The surface this binder covers is a patchwork of charge, formed by an exposed helix and the loops around it, with acidic side chains, arginines and a few small nonpolar spots. It belongs to a zinc finger CGNR domain-containing protein from Actinomycetes, of which the sequence here may be a single domain.

Target: MDGVDGEALLLSLLNSTPVAAGRPTDELGDDGRAGPWFAANGVPDGPEDRRRVRRARDLLQAVVRGDEPPGALGPLLDGVVSRASVDDSGVTWAVDAEGARGAVVAAVLAWDAVRRGRPGRLRACANDECARFLLDRSKSNNARWCSMAACGNKLKARRHYRRVREGAGGGEGAGGGAD

The binder is a helical miniprotein of 64 residues.

Starting design: SIYEQAREIARKFKSEKDYPEVSRELRELYERAGSSAETFEIQWVFWVLLRRLRRQFREQEAAA

Modelled complex:
Amino acid sequence: MDGVDGEALLLSLLNSTPVAAGRPTDELGDDGRAGPWFAANGVPDGPEDRRRVRRARDLLQAVVRGDEPPGALGPLLDGVVSRASVDDSGVTWAVDAEGARGAVVAAVLAWDAVRRGRPGRLRACANDECARFLLDRSKSNNARWCSMAACGNKLKARRHYRRVREGAGGGEGAGGGAD
Amino acid sequence: SIYEQAREIARKFKSEKDYPEVSRELRELYERAGSSAETFEIQWVFWVLLRRLRRQFREQEAAA
């Protein structure tokens, strides 16, 4: 993945499940929505490529949320090697992975670099109904939402609406799947 | 349906110590799923239901 910004790729991958109409959607899905994501990120877009990238996205999201330990990412790097070469500037190490596999490796390496170099700054949005992630670059390191406009204000509006409904009717919404 | 199968697996989750086995079974179902829509539904069981249950179990254990 020459020239790919691994950090930008990581964030694009983590944020490939945006919420629309109150439900997460899948920018990497088979339903025709994945093409733009792959084109925008320079990643091959065959069926196996999509499946590989989706699997990596799912595991990375779970690890960043704290639902899985970092070791869950291990299978994404199975068989990956780094190769040494020598040129006029000395020894250079390169990861021997290309295409969609190379993109996955780049994303995992970026995750590790961010985790080590900027601990605590990669987070899931504090809005439980939002599927977005942020990398907090601020000095204060206290950003809680992917953006105030997208989630901070929505959360304030939902808490106000819920209070009004509870005062008028007293009901709480019950979670549950329906077929 | 894949949702019903994932739901049956999730029903085995009665305490935090069950999580490794329940997670493993859901991942096995995930790997066998045939479409992105099916894997996305299994992902939702992990992301929404199991995360909520894990939070509840951890809070119950901390309060005890």

At the outset, the binder's second helix meets target R55, D58, D67 and E68, while its third lies across target P24, D26 and R65. Each trial mutates the incumbent, the best design so far, and is judged against it. All structures and all changes in binding come from computation, and no measurement has confirmed them.

Trial 1 is W47->Q. This tryptophan, on the binder's third helix, rests against target P24, R65 and A131. Binding after the mutation is predicted to be weaker, and the incumbent stays. The variant has no reliable docked position. In this design the broad ring may supply packing that a smaller, polar side chain cannot replace.

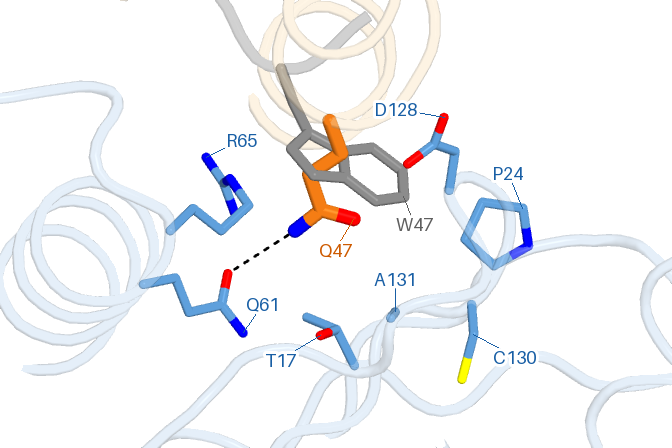
W47->Q near target P24, R65 and A131, with the old side chain gray, the new one orange and target residues blue. The close-ups each come from a single predicted structure, whose polar contacts are dashed; only those that persist from model to model count as bonds in the text.

Trial 2, F40->I, changes a phenylalanine earlier in that helix, which lies against target T17, P24, T25 and D26. The variant's predicted engagement with the target intensifies, and it becomes the incumbent. Isoleucine keeps the packing on T17 and P24. Binder S36 gains a hydrogen bond to target D30, and binder W44 reaches target V19. A more compact hydrophobe probably lets its neighbors settle against the loop.

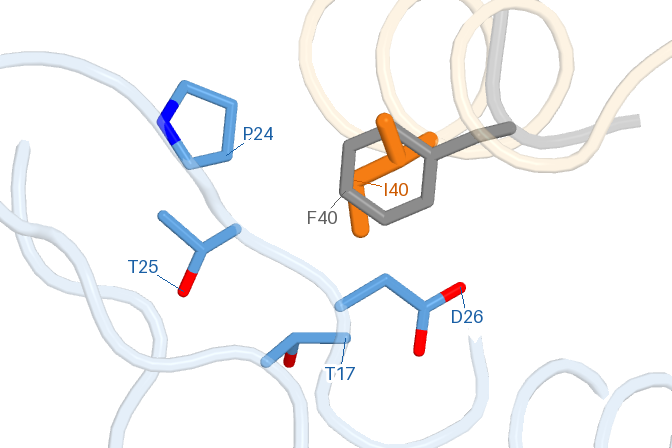
F40->I with target T17, P24, T25 and D26.

Trial 3 is R51->Y, at a third-helix arginine that only grazes target R65 and A124. Due to this mutation, the modelled interaction is severely undermined, so it is dropped. No dependable pose emerges. Such faint contacts do not explain the size of the loss, though a rigid, uncharged ring may be harder to accommodate than a flexible arginine.

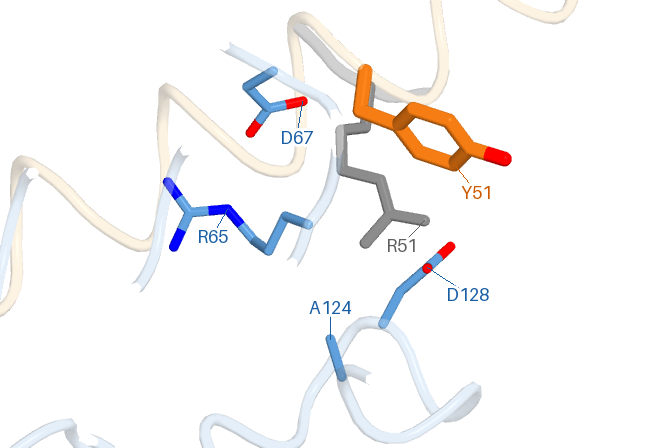
R51->Y laid onto the earlier design's pose, near target R65, D67, A124 and D128.

Trial 4, Q43->R, replaces a third-helix glutamine that leans on target D58. Against the target, this makes for a better predicted binder, which takes over as incumbent. The arginine forms a salt bridge with target D26, despite lying near the like charge of target R57. The pose shifts: binder S35 now hydrogen bonds to target D26 and D30, while binder Y30 lets go of D58 and binder S36 leaves target G29. The new charge pair and loop bonds seem to outweigh those losses.

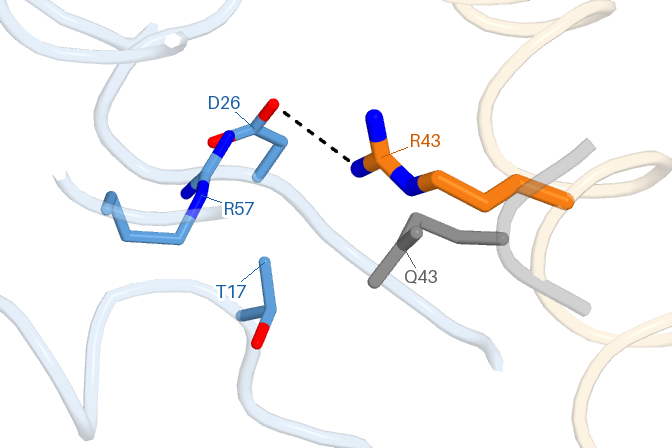
Q43->R with target T17, D26 and R57, the old binder laid onto the new pose.

Trial 5 is G34->R, in the loop joining the binder's second and third helices. The glycine makes only glancing contact with target D30 and R54. Binding after the change is expected to be much weaker, and glycine is kept. The variant cannot be placed with confidence. Glycine allows backbone turns that other residues resist, so arginine may distort the loop, and it may also be repelled by target R54.

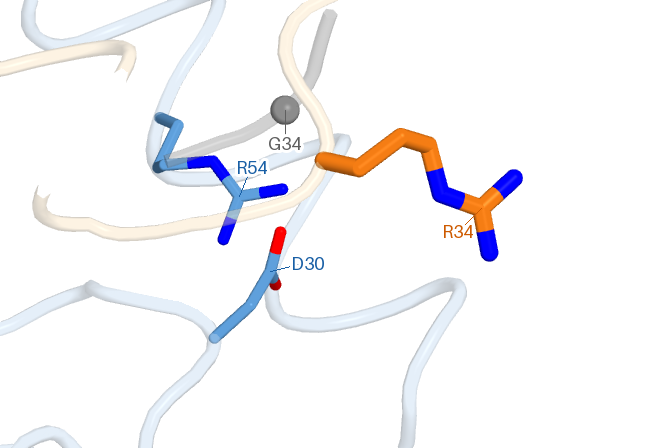
G34->R laid onto the earlier design's pose, beside target D30 and R54.

Trial 6, Y19->H, alters a tyrosine on the binder's second helix that packs against target D67. The variant's modelled engagement fades sharply, leaving the incumbent in place. Its position on the target is uncertain. Histidine is also aromatic, but it is shorter and more polar, and may fail to support this edge of the interface.

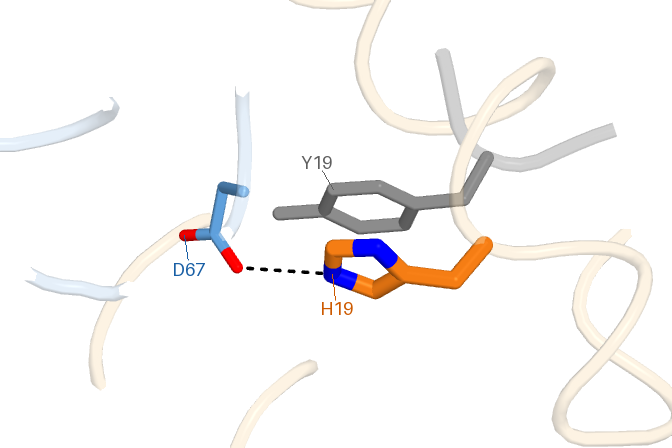
Y19->H next to target D67.

Trial 7 repeats R51->Y on the current incumbent, where the arginine now brushes target D128 and C130. Due to the mutation, the predicted interaction is again badly undermined, and the variant is discarded without a credible pose. With an aspartate nearby, losing the positive charge could matter, although that would not readily account for trial 3.

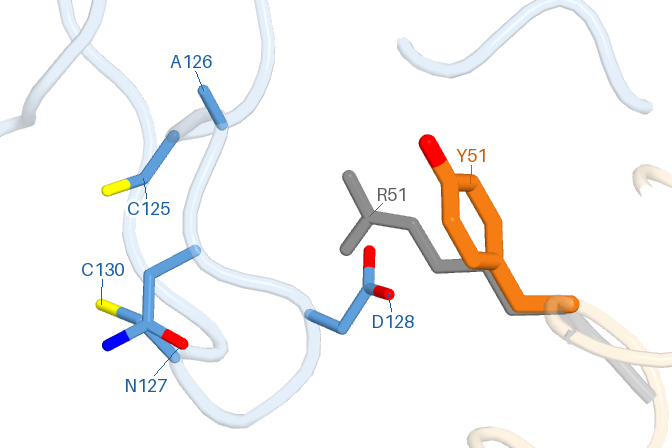
R51->Y laid onto the earlier design's pose, by the target loop from C125 to C130.

Trial 8 is E31->Y. This second-helix glutamate is just within reach of target R55. The mutation makes for an essentially unchanged binder in the prediction, and it is not adopted. Tyrosine packs against target R51 and R55, while binder R27 gains contact with target D58 and binder W47 with target D128. Aromatic rings sit well on arginines, but that benefit may merely offset the lost charge attraction.

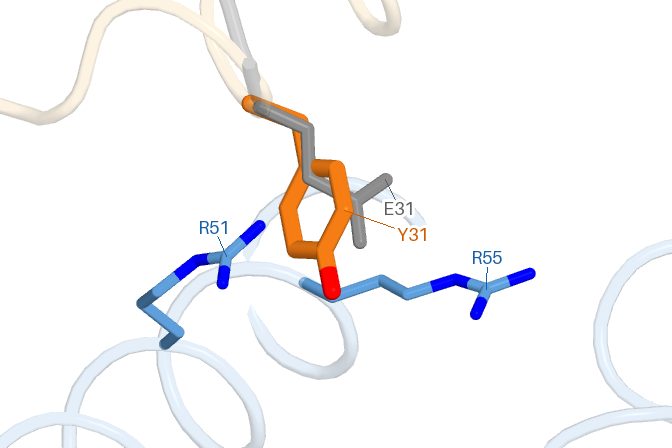
E31->Y facing target R51 and R55.

Trial 9, R51->I, returns to the binder arginine that skims target D128 and C130. Binding is predicted to be weaker, so arginine remains. Isoleucine does pack on D128, and binder R27 picks up target D58, showing that added contacts need not mean improvement. Both isoleucine and tyrosine lack arginine's charge and flexible reach, which this polar site may favor.

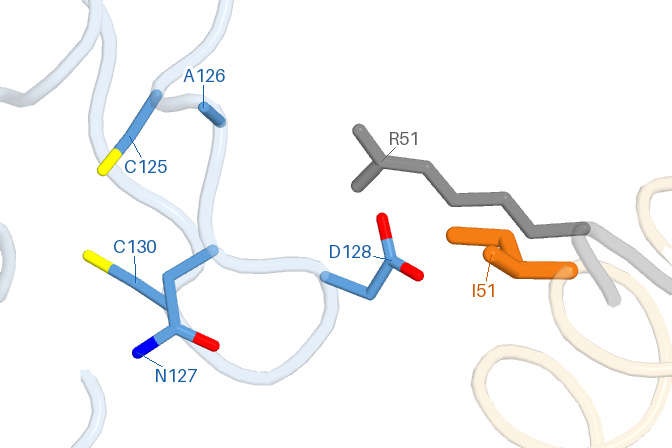
R51->I beside target C125, A126, N127, D128 and C130.

Trial 10 is A37->L, at the start of the binder's third helix, where alanine scarcely reaches target D31. The variant's computed engagement intensifies, making it the new incumbent. Leucine packs against D31. Elsewhere, the backbone of binder R24 hydrogen bonds to target E68, binder R27 packs on target D58, and binder W47 packs on target C130. The longer side chain plausibly fills a gap while remaining comfortable in a helix.

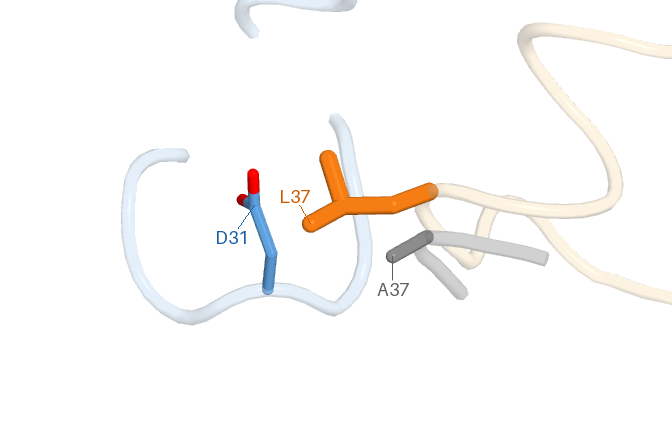
A37->L alongside target D31.

Trial 11, R27->N, changes a second-helix arginine that lies across target D58 and L59 and forms a salt bridge with target E68. Due to this mutation, the interaction is predicted to be heavily undermined, and the incumbent holds. No trustworthy pose results. Asparagine is neutral and probably too short to span these partners.

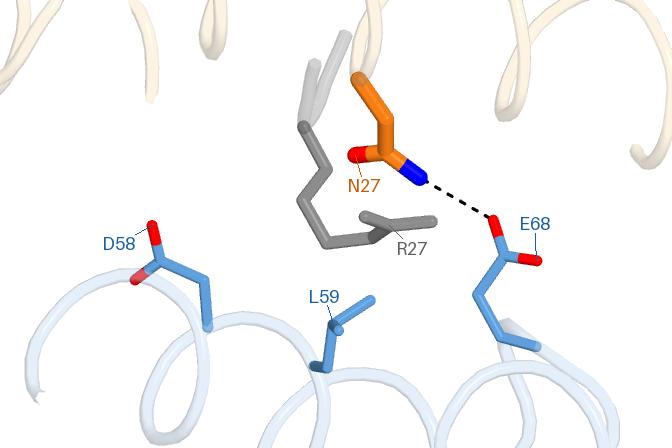
R27->N with target D58, L59 and E68.

Trial 12 is R27->S, at the same arginine bridging target D58, L59 and E68. Against the target, it makes for a far worse predicted binder and is set aside. Docking is again unresolved. Together, the two small polar replacements suggest that hydrogen-bonding ability is not enough here, though they cannot separate the value of length from that of charge.

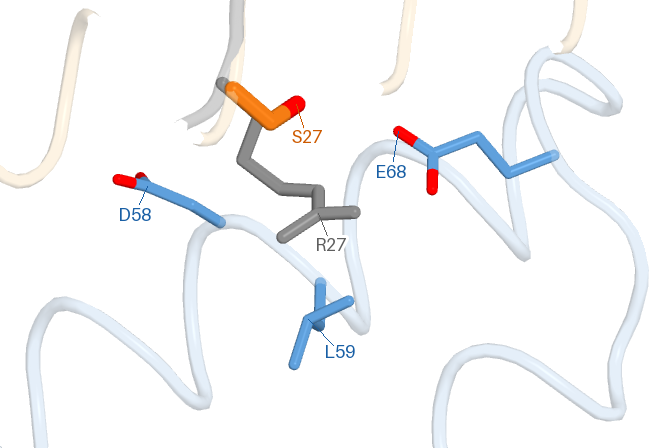
R27->S laid onto the earlier design's pose, near target D58, L59 and E68.

Trial 13, E41->V, replaces a third-helix glutamate that forms a salt bridge with target R23. Modelled binding is much weaker afterward, so glutamate stays. The variant has no well-defined placement. Valine cannot pair with the arginine, and its branching close to the backbone may also destabilize the helix.

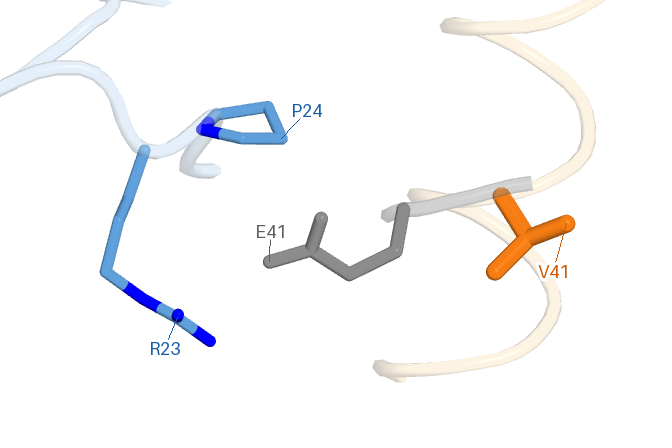
E41->V laid onto the earlier design's pose, by target R23 and P24.

Trial 14 applies W47->Q to the present incumbent, whose tryptophan packs on target R65, D128 and C130. The variant's predicted engagement intensifies, and the mutation is carried forward. Glutamine hydrogen bonds to R65. Binder W44 gains a hydrogen bond to the backbone of target E129, binder R52 packs on target D128, and binder S35 packs on target G29.

This is the mutation that lost in trial 1. Since then, three other mutations and a shift in pose have moved position 47 off target P24 into more polar surroundings, where a slim amide may fit better. A mutation is therefore worth retesting once its context changes.

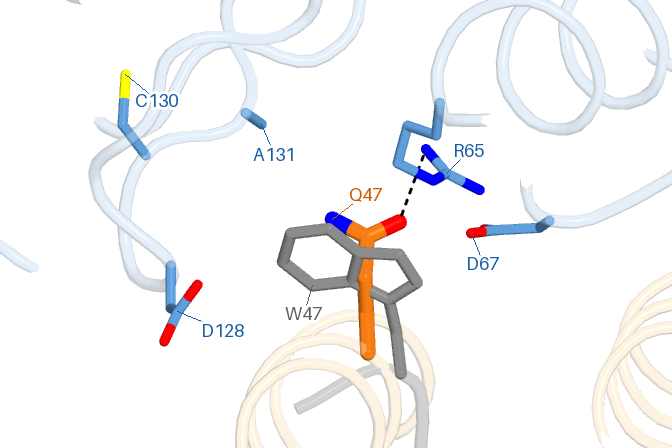
W47->Q among target R65, D67, D128, C130 and A131.

Trial 15 is L29->T, at a second-helix leucine with no lasting target contact. The computed interaction is largely undisturbed by the change, and the incumbent is retained. Threonine makes no steady contact either. The pose shifts, but the contacts offer no explanation for that movement.

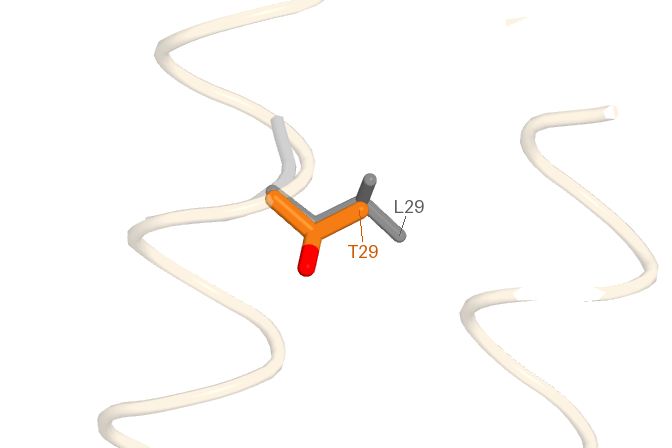
L29->T, with no target residue close enough to be drawn.

Trial 16, S23->A, removes the hydroxyl from a second-helix serine that hydrogen bonds to and packs on target E68. This makes for a much worse predicted binder, which is rejected. Alanine has no persistent contact, and the pose shifts. Binder Y19, R24 and R27 lose contacts with target D67, E68 and D58, respectively. Binder Y3 reaches target G22 and R23, and binder S36 bonds to target D26, but these evidently do not compensate. The hydroxyl appears to hold the second helix in register.

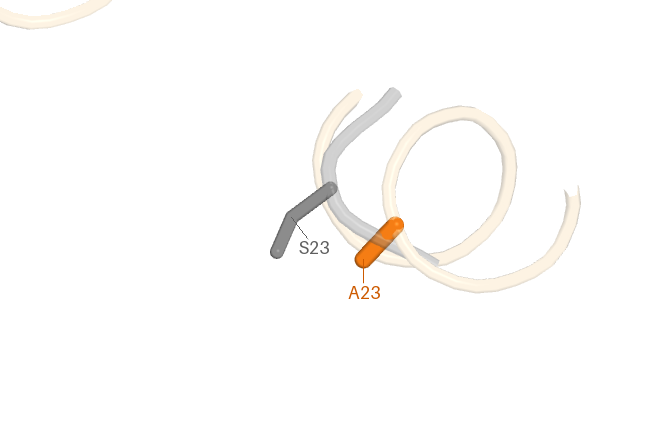
S23->A with the old binder laid onto the new pose and no target residue close enough to be drawn.

Trial 17 is L37->I, at the binder leucine resting on target D31. Binding after the swap is predicted to be far weaker, and leucine is kept. No convincing pose is found. The two side chains are isomers, so shape is the likely cause: isoleucine branches nearer the backbone and may crowd the start of the helix. Leucine outperforms both it and the shorter alanine.

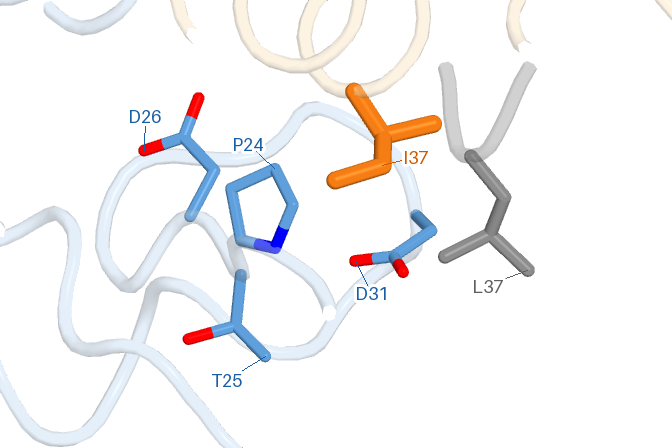
L37->I near target P24, T25, D26 and D31.

The best design overall is the incumbent from trial 14, carrying A37->L + F40->I + Q43->R + W47->Q. It is predicted to bind far better than the starting design, with a confidently modelled interface.

Final design: SIYEQAREIARKFKSEKDYPEVSRELRELYERAGSSLETIEIRWVFQVLLRRLRRQFREQEAAA

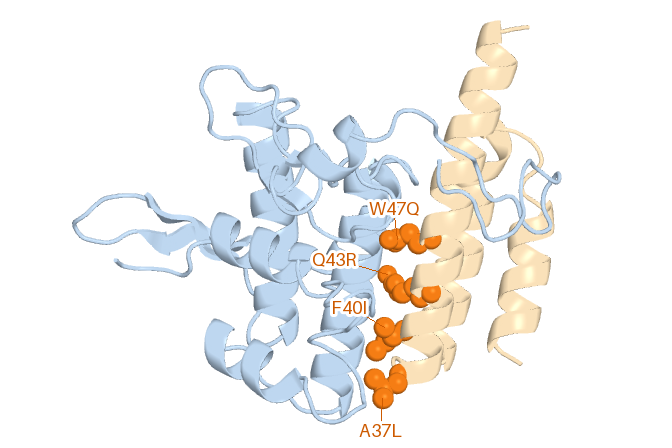
The whole final complex, with the target pale blue, the binder pale orange and side chains that differ from the start as orange spheres.

For this target, the predictions favor a binder that matches charges and packs with carefully sized hydrophobes. On the binder's second helix, they favor tyrosine at 19 against target D67, a serine hydroxyl at 23 for target E68, and a long, positive arginine at 27 spanning target D58, L59 and E68. Position 31 accepts glutamate or tyrosine opposite target R55. In the connecting loop, glycine is preferred at 34, and binder S35 hydrogen bonds to target D26 and D30.

On the third helix, the predictions favor leucine at 37 on target D31, isoleucine at 40 on target P24, and glutamate at 41 for target R23. They prefer arginine at 43, which ends up paired with target D58, and, with the other mutations in place, glutamine at 47 for target R65. Binder W44 covers target V19, P24 and E129. Binder R51, R52 and R55 form salt bridges with the acidic loop holding target D128 and E129, and binder R54 pairs with target D67, though of these arginines only R51 is tested.

The modelled results argue against removing the hydroxyl at 23, shrinking 19 or 27, putting arginine at 34, placing β-branched residues at 37 or 41, and trading the arginine at 51 for a ring or a hydrophobe. They also caution against treating a lightly contacting residue as free to change.